The starting design is a 75-residue minibinder with three helices, and the modelling finds no reliable way to seat it on its target, the Brassica protein BnaC04g27180D. Every structure and binding outcome described here is computed rather than measured.

Target sequence, possibly one domain of the protein: MIRCVFCGERNETREHSFFACPYSYTIWDRVASRFIGRRINPDWSDMLRLVCGGAYSLMDQILIRLLFQVVVYHVWRERNLRRHQQGIKGKDQLVCMVSKAVKNRISSLGYKDHHRLEGLMRRWFEVFG

Starting binder sequence: MKTKKEKVLDKAAKELIKEYRKDFGDSMSEEELKEFIKFKLKIKFTIILDVMPEEDDDDEEKNEKLIESVIKRHL

Predicted structure:
Amino acid sequence: MIRCVFCGERNETREHSFFACPYSYTIWDRVASRFIGRRINPDWSDMLRLVCGGAYSLMDQILIRLLFQVVVYHVWRERNLRRHQQGIKGKDQLVCMVSKAVKNRISSLGYKDHHRLEGLMRRWFEVFG
Amino acid sequence: MKTKKEKVLDKAAKELIKEYRKDFGDSMSEEELKEFIKFKLKIKFTIILDVMPEEDDDDEEKNEKLIESVIKRHL
């Protein structure tokens, strides 16, 4: 059994890492709660329904999914770095990295002349800007 | 013959799997990593299909089946 590198809880599982862990929950809540309009339920099954569903506008749903991918990637990368005693990023730093990565991914989604890409960056700044 | 959508998804799958195995291969069991990659591919493919031009015969069920088939092909 391996303890969580962020908070020390026993039995680090996928469900703990995303997003019962205080470290990952705080990051996810800070970036996603503005789109969802309430505090985020850390339950993995509820999170999957929210991310994979269609309860939001097309634009907001794309941003929620993109944000989820970026958070999961960077949290898991920081976890790996810390297991090799190389990770040093606090919650505030990771939130900044996530925000920057989402902007970069919006810019690089890369499908020529897709009308659905219009306004994604504007919408992101409406929420986060 | 693969469709445009299928070609785009296949390329994205190869890139994501390579990146994740490089970045996370030492920190997870193979089974955990496969489940993690499978989940991430589902979300990435959903985004890709959401932003691609709509075609007359598109529907949610066809897109889900395409996503599942591409994931199965690569994992």

Each trial mutates the baseline, the best design so far. Target residues are labelled as such, and all others belong to the binder.

## Trial 1: Y20I+D23E+F39M

Y20 and D23 lie in helix 1 and F39 in helix 2, with no assignable partners. My guess from the predictions is that Y20I+D23E+F39M leaves binding about unchanged. Removing two aromatic rings and lengthening an acid yields no settled pose, and the starting design remains the baseline.

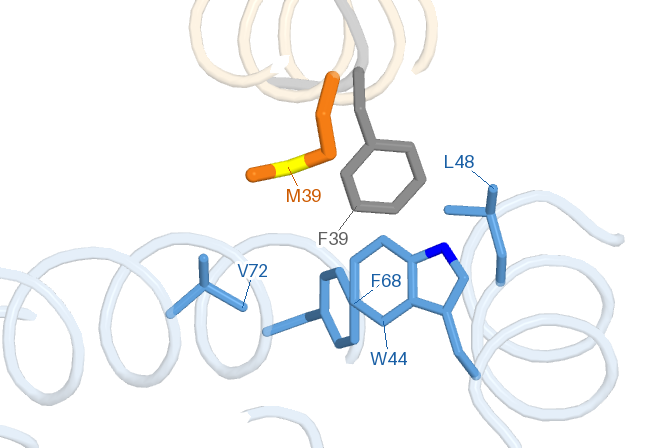
F39M with target W44, L48, F68 and V72, where, as in all close-ups, the old side chain is gray, the new one orange and the target's residues blue. Throughout, dashed lines are the polar contacts of just the one model drawn; the description keeps to bonds found in a majority of the models.

## Trial 2: D23L+K44N+I48D

Like D23, the helix 2 residues K44 and I48 have no defined contacts. The prediction places D23L+K44N+I48D below the baseline. Neither design docks convincingly, so contacts cannot explain the loss, and the mutations are dropped.

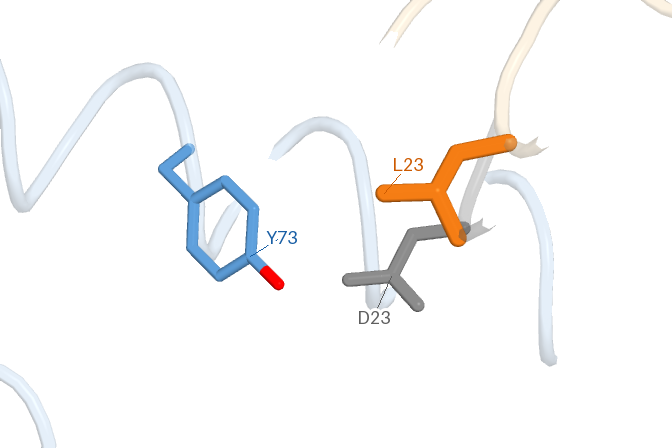
D23L with target Y73.

## Trial 3: S27T

S27, in the loop after helix 1, has no known partner, and threonine adds a methyl group while keeping the hydroxyl. For variant S27T, predicted affinity is similar to the baseline's. The placement is still uncertain, and serine stays.

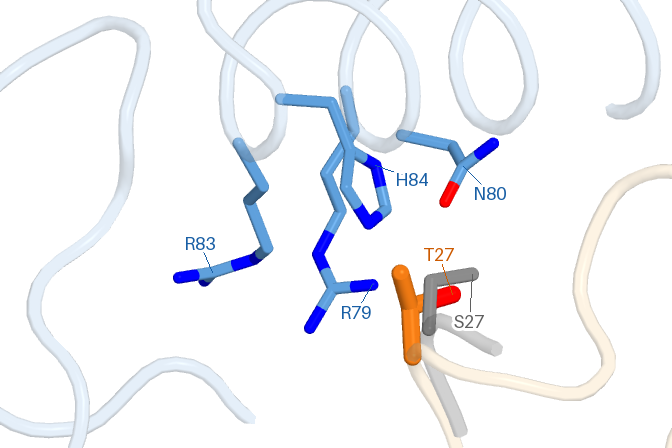
S27T with target R79, N80, R83 and H84.

## Trial 4: K40Q

K40 is a helix 2 lysine with no assignable contact. If K40Q is introduced, the computed verdict is a large improvement in binding.

The binder now takes a definite pose. Q40 rests against target Q69 and hydrogen bonds to it through both backbone and side chain. A neutral amide can donate and accept hydrogen bonds, and it probably costs less to bury here than a positive charge. K40Q enters the baseline.

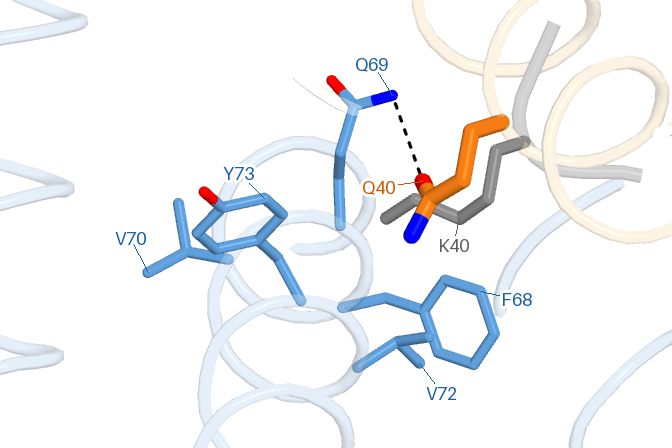
K40Q with target F68, Q69, V72 and Y73.

## Trial 5: S27K+F39Q+D50R

S27 hydrogen bonds to target N80, and F39 nestles against target W44, L48 and F68. D50, in helix 2, touches target L58 and I62 and forms a salt bridge with target R65. Modelled binding for S27K+F39Q+D50R shows a large loss relative to the baseline.

The defined pose disappears, and the set is discarded. Any of the three could contribute: lysine removes a small hydroxyl, glutamine brings polarity to a hydrophobic patch, and arginine sets a positive charge against another.

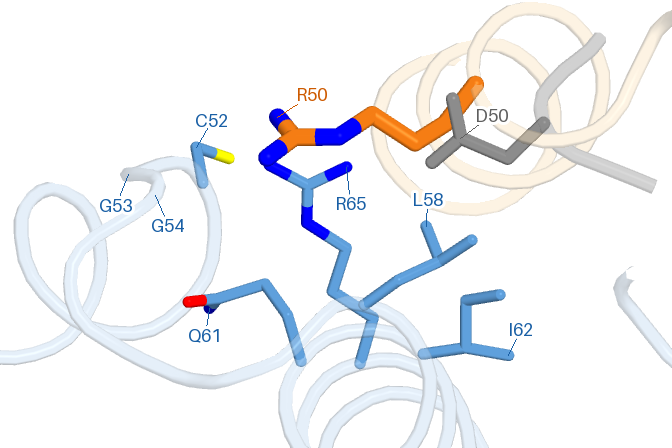
D50R with target L58, I62 and R65 among the surrounding residues.

## Trial 6: V8A+E19Q+T46L

In helix 1, V8 has no lasting contact and E19 hydrogen bonds to target Y73. In helix 2, T46 leans on target R65. I expect from the modelling that V8A+E19Q+T46L strengthens binding.

L46 reaches target C52 as well as R65, while K42 gains target C52 and I43 gains target V51. A8 remains free, and Q19 only grazes target Y73. The Q40 side-chain bond shifts to the backbone of target Q69, and E54 loses its salt bridge with target R116. Fuller nonpolar packing around leucine is a plausible cause, though no mutation is isolated. All three are carried forward.

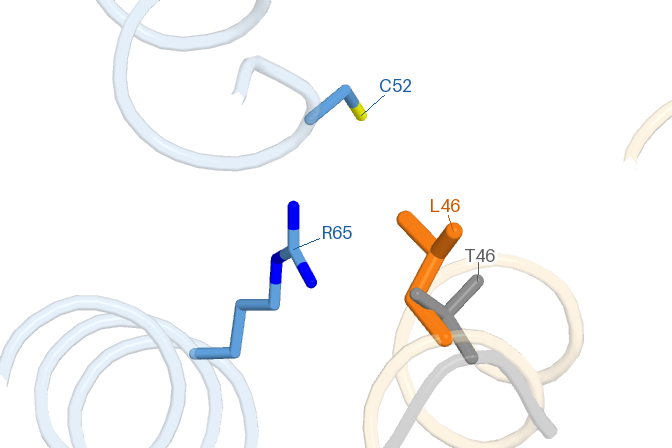
T46L with target C52 and R65.

## Trial 7: P53K

P53 sits in the loop after helix 2, with no consistent hold on the target. The prediction puts P53K level with the baseline. K53 makes a backbone hydrogen bond to target R116, but this apparently adds little, perhaps because a freer loop offsets it. The baseline keeps proline.

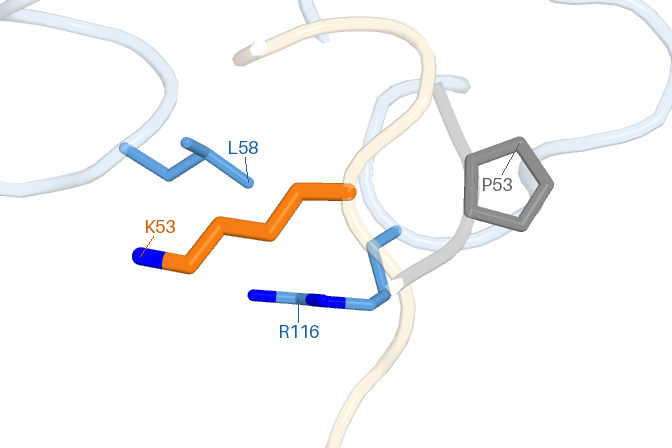
P53K with target L58 and R116, the old binder laid onto the new pose.

## Trial 8: K44E+L46T+K72N

K44 brushes target Q69, L46 contacts target C52 and R65, and K72 in helix 3 has no regular partner. Variant K44E+L46T+K72N has a computed affinity close to the baseline's.

E44 hydrogen bonds to target Q69 and pairs with target R105, and E54 regains target R116. However, T46 and K42 lose target C52, and I43 loses target V51. Better charge pairing may be cancelling poorer packing. The baseline stands.

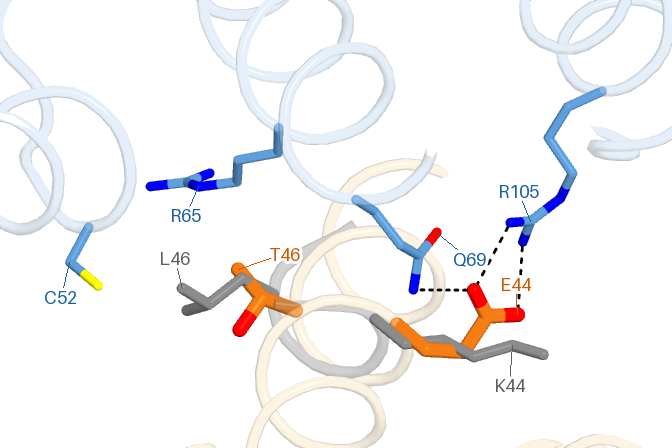
L46T and K44E with target C52, R65, Q69 and R105.

## Trial 9: S27T+E35D+P53K

S27 bonds to target N80, while P53 and the helix 2 residue E35 make no persistent contact. With S27T+E35D+P53K, the predicted verdict is essentially no change.

T27 keeps the hydrogen bond and adds target H84, the K53 backbone bonds to target R116, and Q40 touches target V72. These additions seem to count for little, and none of the mutations is kept.

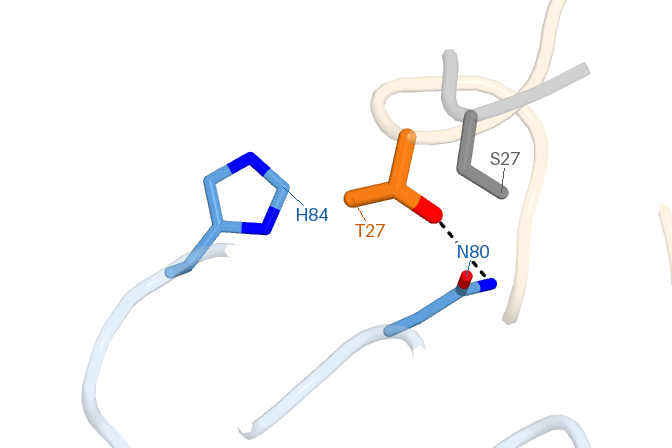
S27T with target N80 and H84.

## Trial 10: Y20K

The ring of Y20 lies against target Y73. When binding is modelled for Y20K, the result is a large loss.

K20 hardly reaches target Y73, and the damage spreads: D23 loses its hydrogen bond to that tyrosine, and Q40 loses both its packing against target Q69 and its bond to that residue's backbone. The aromatic ring probably braces the neighbouring polar contacts in a way a flexible, charged chain cannot. Y20 is retained.

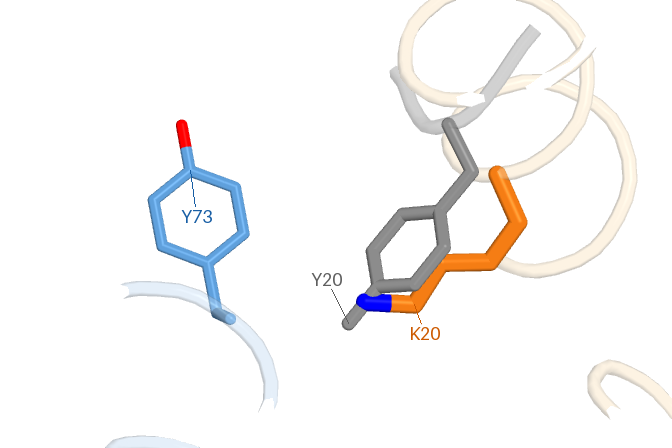
Y20K with target Y73.

## Trial 11: Q19E+Q40M+L46T

Q19 skims target Y73, the Q40 side chain bonds to the backbone of target Q69, and L46 covers target C52 and R65. My reading of the prediction is that Q19E+Q40M+L46T weakens binding.

E19 hydrogen bonds to target Y73, but T46 and K42 give up target C52. M40 fits against target Q69 and V72 and keeps its own backbone bond, yet lacks the amide's bond. That missing bond, the thinner packing, or both may be responsible. The set is rejected.

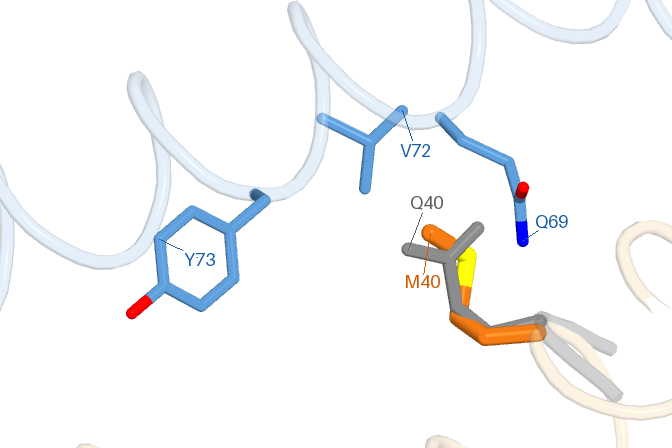
Q40M with target Q69, V72 and Y73.

## Trial 12: L16M+K44D+P53K

L16, in helix 1, and K44 make only glancing contact with target Q69, and P53 has no stable partner. The calculation ranks L16M+K44D+P53K above the baseline.

M16 stays marginal, whereas D44 hydrogen bonds to target Q69 and forms a salt bridge with target R105. The K53 backbone bonds to target R116, Q40 gains target V72, and binder V51 gains target I62 and Y111, although K42 leaves target C52.

Replacing a positive charge near an arginine with an acid is an appealing explanation, since P53K alone is neutral. Still, K44E makes similar bonds in trial 8 without a net gain, so the credit belongs to the combination. All three join the baseline.

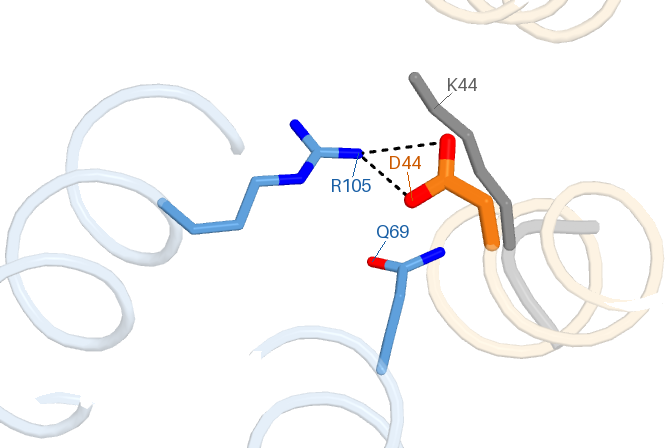
K44D with target Q69 and R105.

## Trial 13: Y20A+Q40H+L46M

Y20 rests on target Y73, Q40 engages target Q69 and V72, and L46 now touches only target R65. For variant Y20A+Q40H+L46M, predicted affinity is lower than the baseline's.

A20 scarcely meets target Y73. H40 lies against target V72 and Y73 without bonding to the backbone of target Q69, and D44 also loses its hydrogen bond to that glutamine. M46 picks up target C52, but the missing ring and disturbed bonds probably outweigh this. Nothing is carried forward.

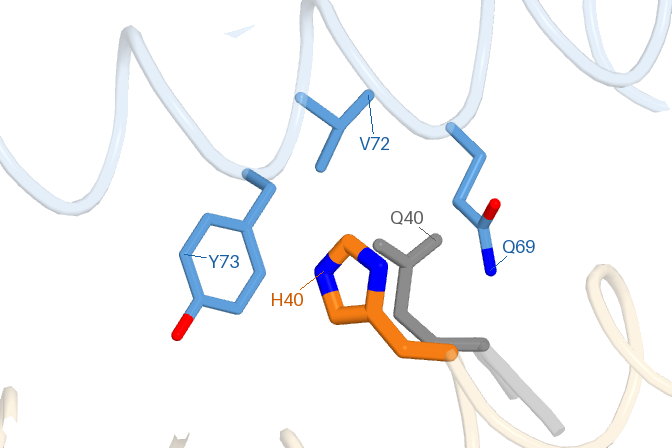
Q40H with target Q69, V72 and Y73.

## Trial 14: A8V+F36W+F39L

A8 now touches target Y111. In helix 2, F36 sits on target V72 and W76, and F39 on target W44, L48 and F68. If A8V+F36W+F39L is introduced, the expected verdict is little change in binding.

V8 and W36 keep the same partners, while L39 loses target F68. D23 loses a salt bridge with target R77, and Q40 loses target V72 and its bond to the backbone of target Q69. These sites appear to tolerate other hydrophobic residues, though the contacts do not explain why the losses cost so little. The baseline is unchanged.

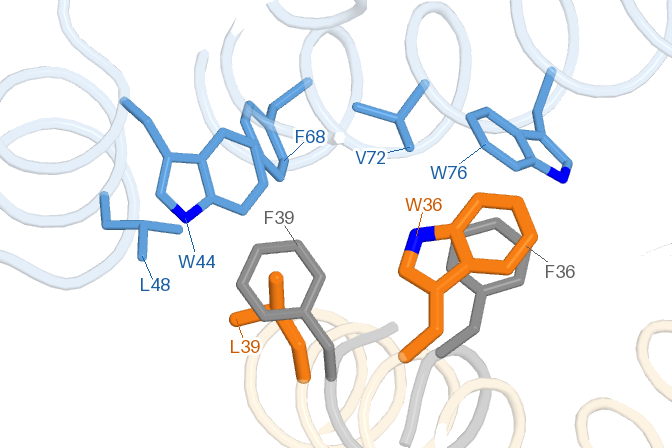
F39L and F36W with target W44, L48, F68, V72 and W76.

## Trial 15: Y20P

Y20 meets target Y73 from within helix 1. Binding computed for Y20P shows a loss relative to the baseline.

P20 still touches target Y73, but Q19 loses the hydrogen bond it now makes there, and Q40 loses its bond to the backbone of target Q69. F36 moves from target V72 to Y73. Proline lacks both the aromatic face and the backbone NH a helix needs, which may account for the rearrangement. Tyrosine stays.

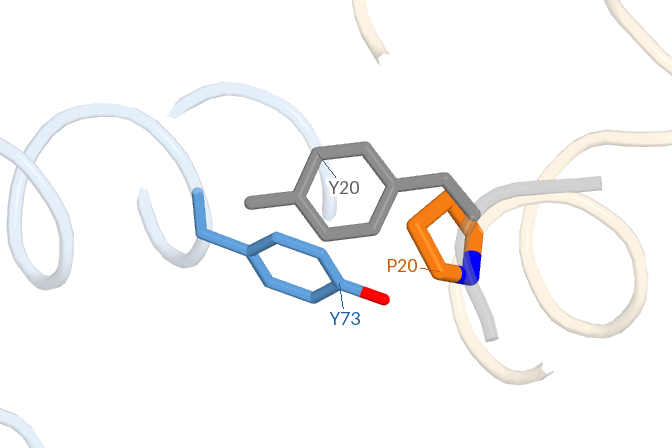
Y20P with target Y73.

## Trial 16: S27T+K53A+E64K

S27 bonds to target N80 and the K53 backbone to target R116, while E64 in helix 3 has no lasting contact. Modelling places S27T+K53A+E64K level with the baseline.

T27 again adds target H84 without evident benefit. A53 preserves the backbone bond, suggesting that it does not require lysine's side chain. The mutations are not adopted.

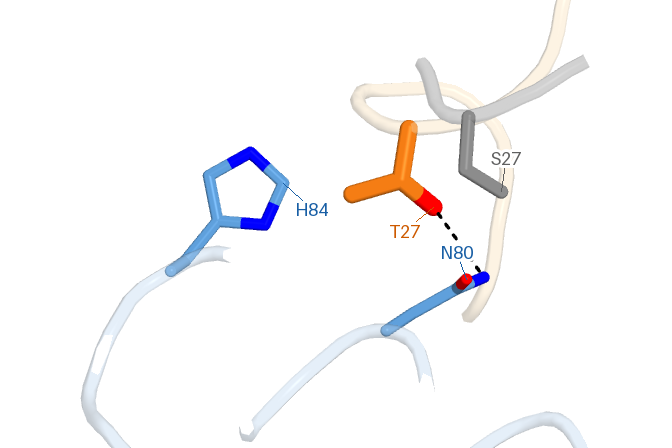
S27T with target N80 and H84.

## Trial 17: D26G+E31K+K53A

The loop residue D26 grazes target H84, E31 in helix 2 has no regular partner, and K53 bonds to target R116. Variant D26G+E31K+K53A has lower predicted affinity than the baseline.

Neither G26 nor K31 holds the target, and A53 keeps its backbone bond. Binder V51 trades target I62 for L117, and M52 loses target Y111. As K53A is tolerated in trial 16, a floppier loop or added positive charge facing an arginine-rich target may be at fault, but the cause is unresolved. The baseline holds.

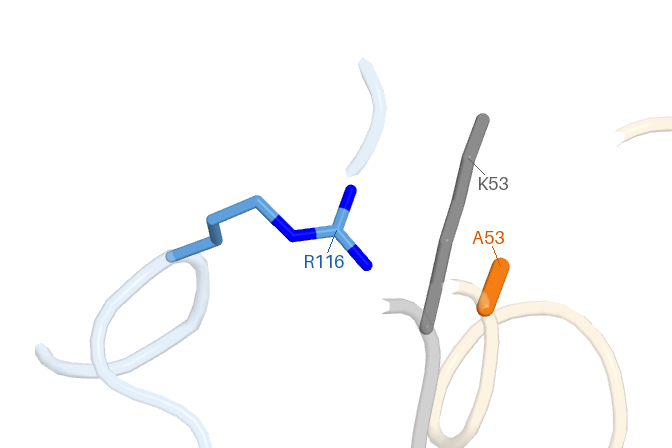
K53A with target R116.

## The final design

The best design comes from trial 12 and carries V8A+L16M+E19Q+K40Q+K44D+T46L+P53K. It is predicted to bind far better than the start, through a confidently modelled interface.

Final binder sequence: MKTKKEKALDKAAKEMIKQYRKDFGDSMSEEELKEFIKFQLKIDFLIILDVMKEEDDDDEEKNEKLIESVIKRHL

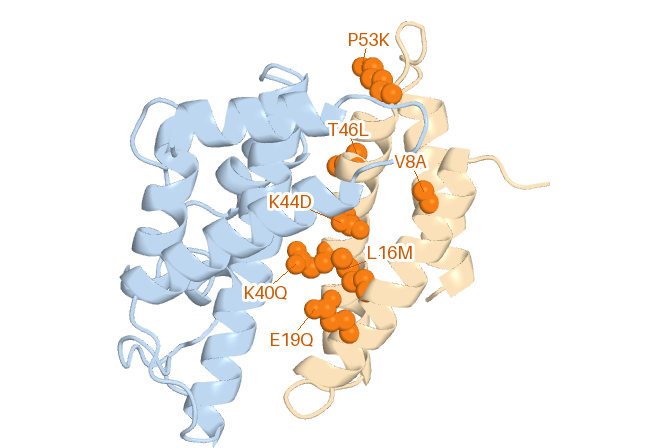
The whole final complex, with the target pale blue, the binder pale orange and the side chains that differ from the start as orange spheres.

## What the target wants

The predictions favor a centre built on glutamine at binder position 40, hydrogen bonding to target Q69, and tyrosine at 20, lying against target Y73. Single mutations support both choices.

The remaining preferences rest largely on grouped mutations and modelled contacts. Hydrophobic side chains suit binder positions 24, 28 and 36 around target W76, and position 39 against target W44, L48 and F68. They also suit 43, 46, 47, 48, 51 and 52, along the surface that includes target I62, R65, L109 and Y111. Acids at 23, 44 and 50 complement target R77, R105 and R65, respectively. Serine or threonine at 27 serves target N80, and either lysine or alanine at 53 allows a backbone bond to target R116.

The predictions disfavor lysine at 40 and lysine or proline at 20. Less certainly, they argue against methionine or histidine at 40, alanine at 20, a polar residue at 39, and positive charges facing the target's arginines. Extra contacts at the rim bring little predicted benefit on their own, so the priority is to preserve the packing and hydrogen bonds around target Q69 and Y73.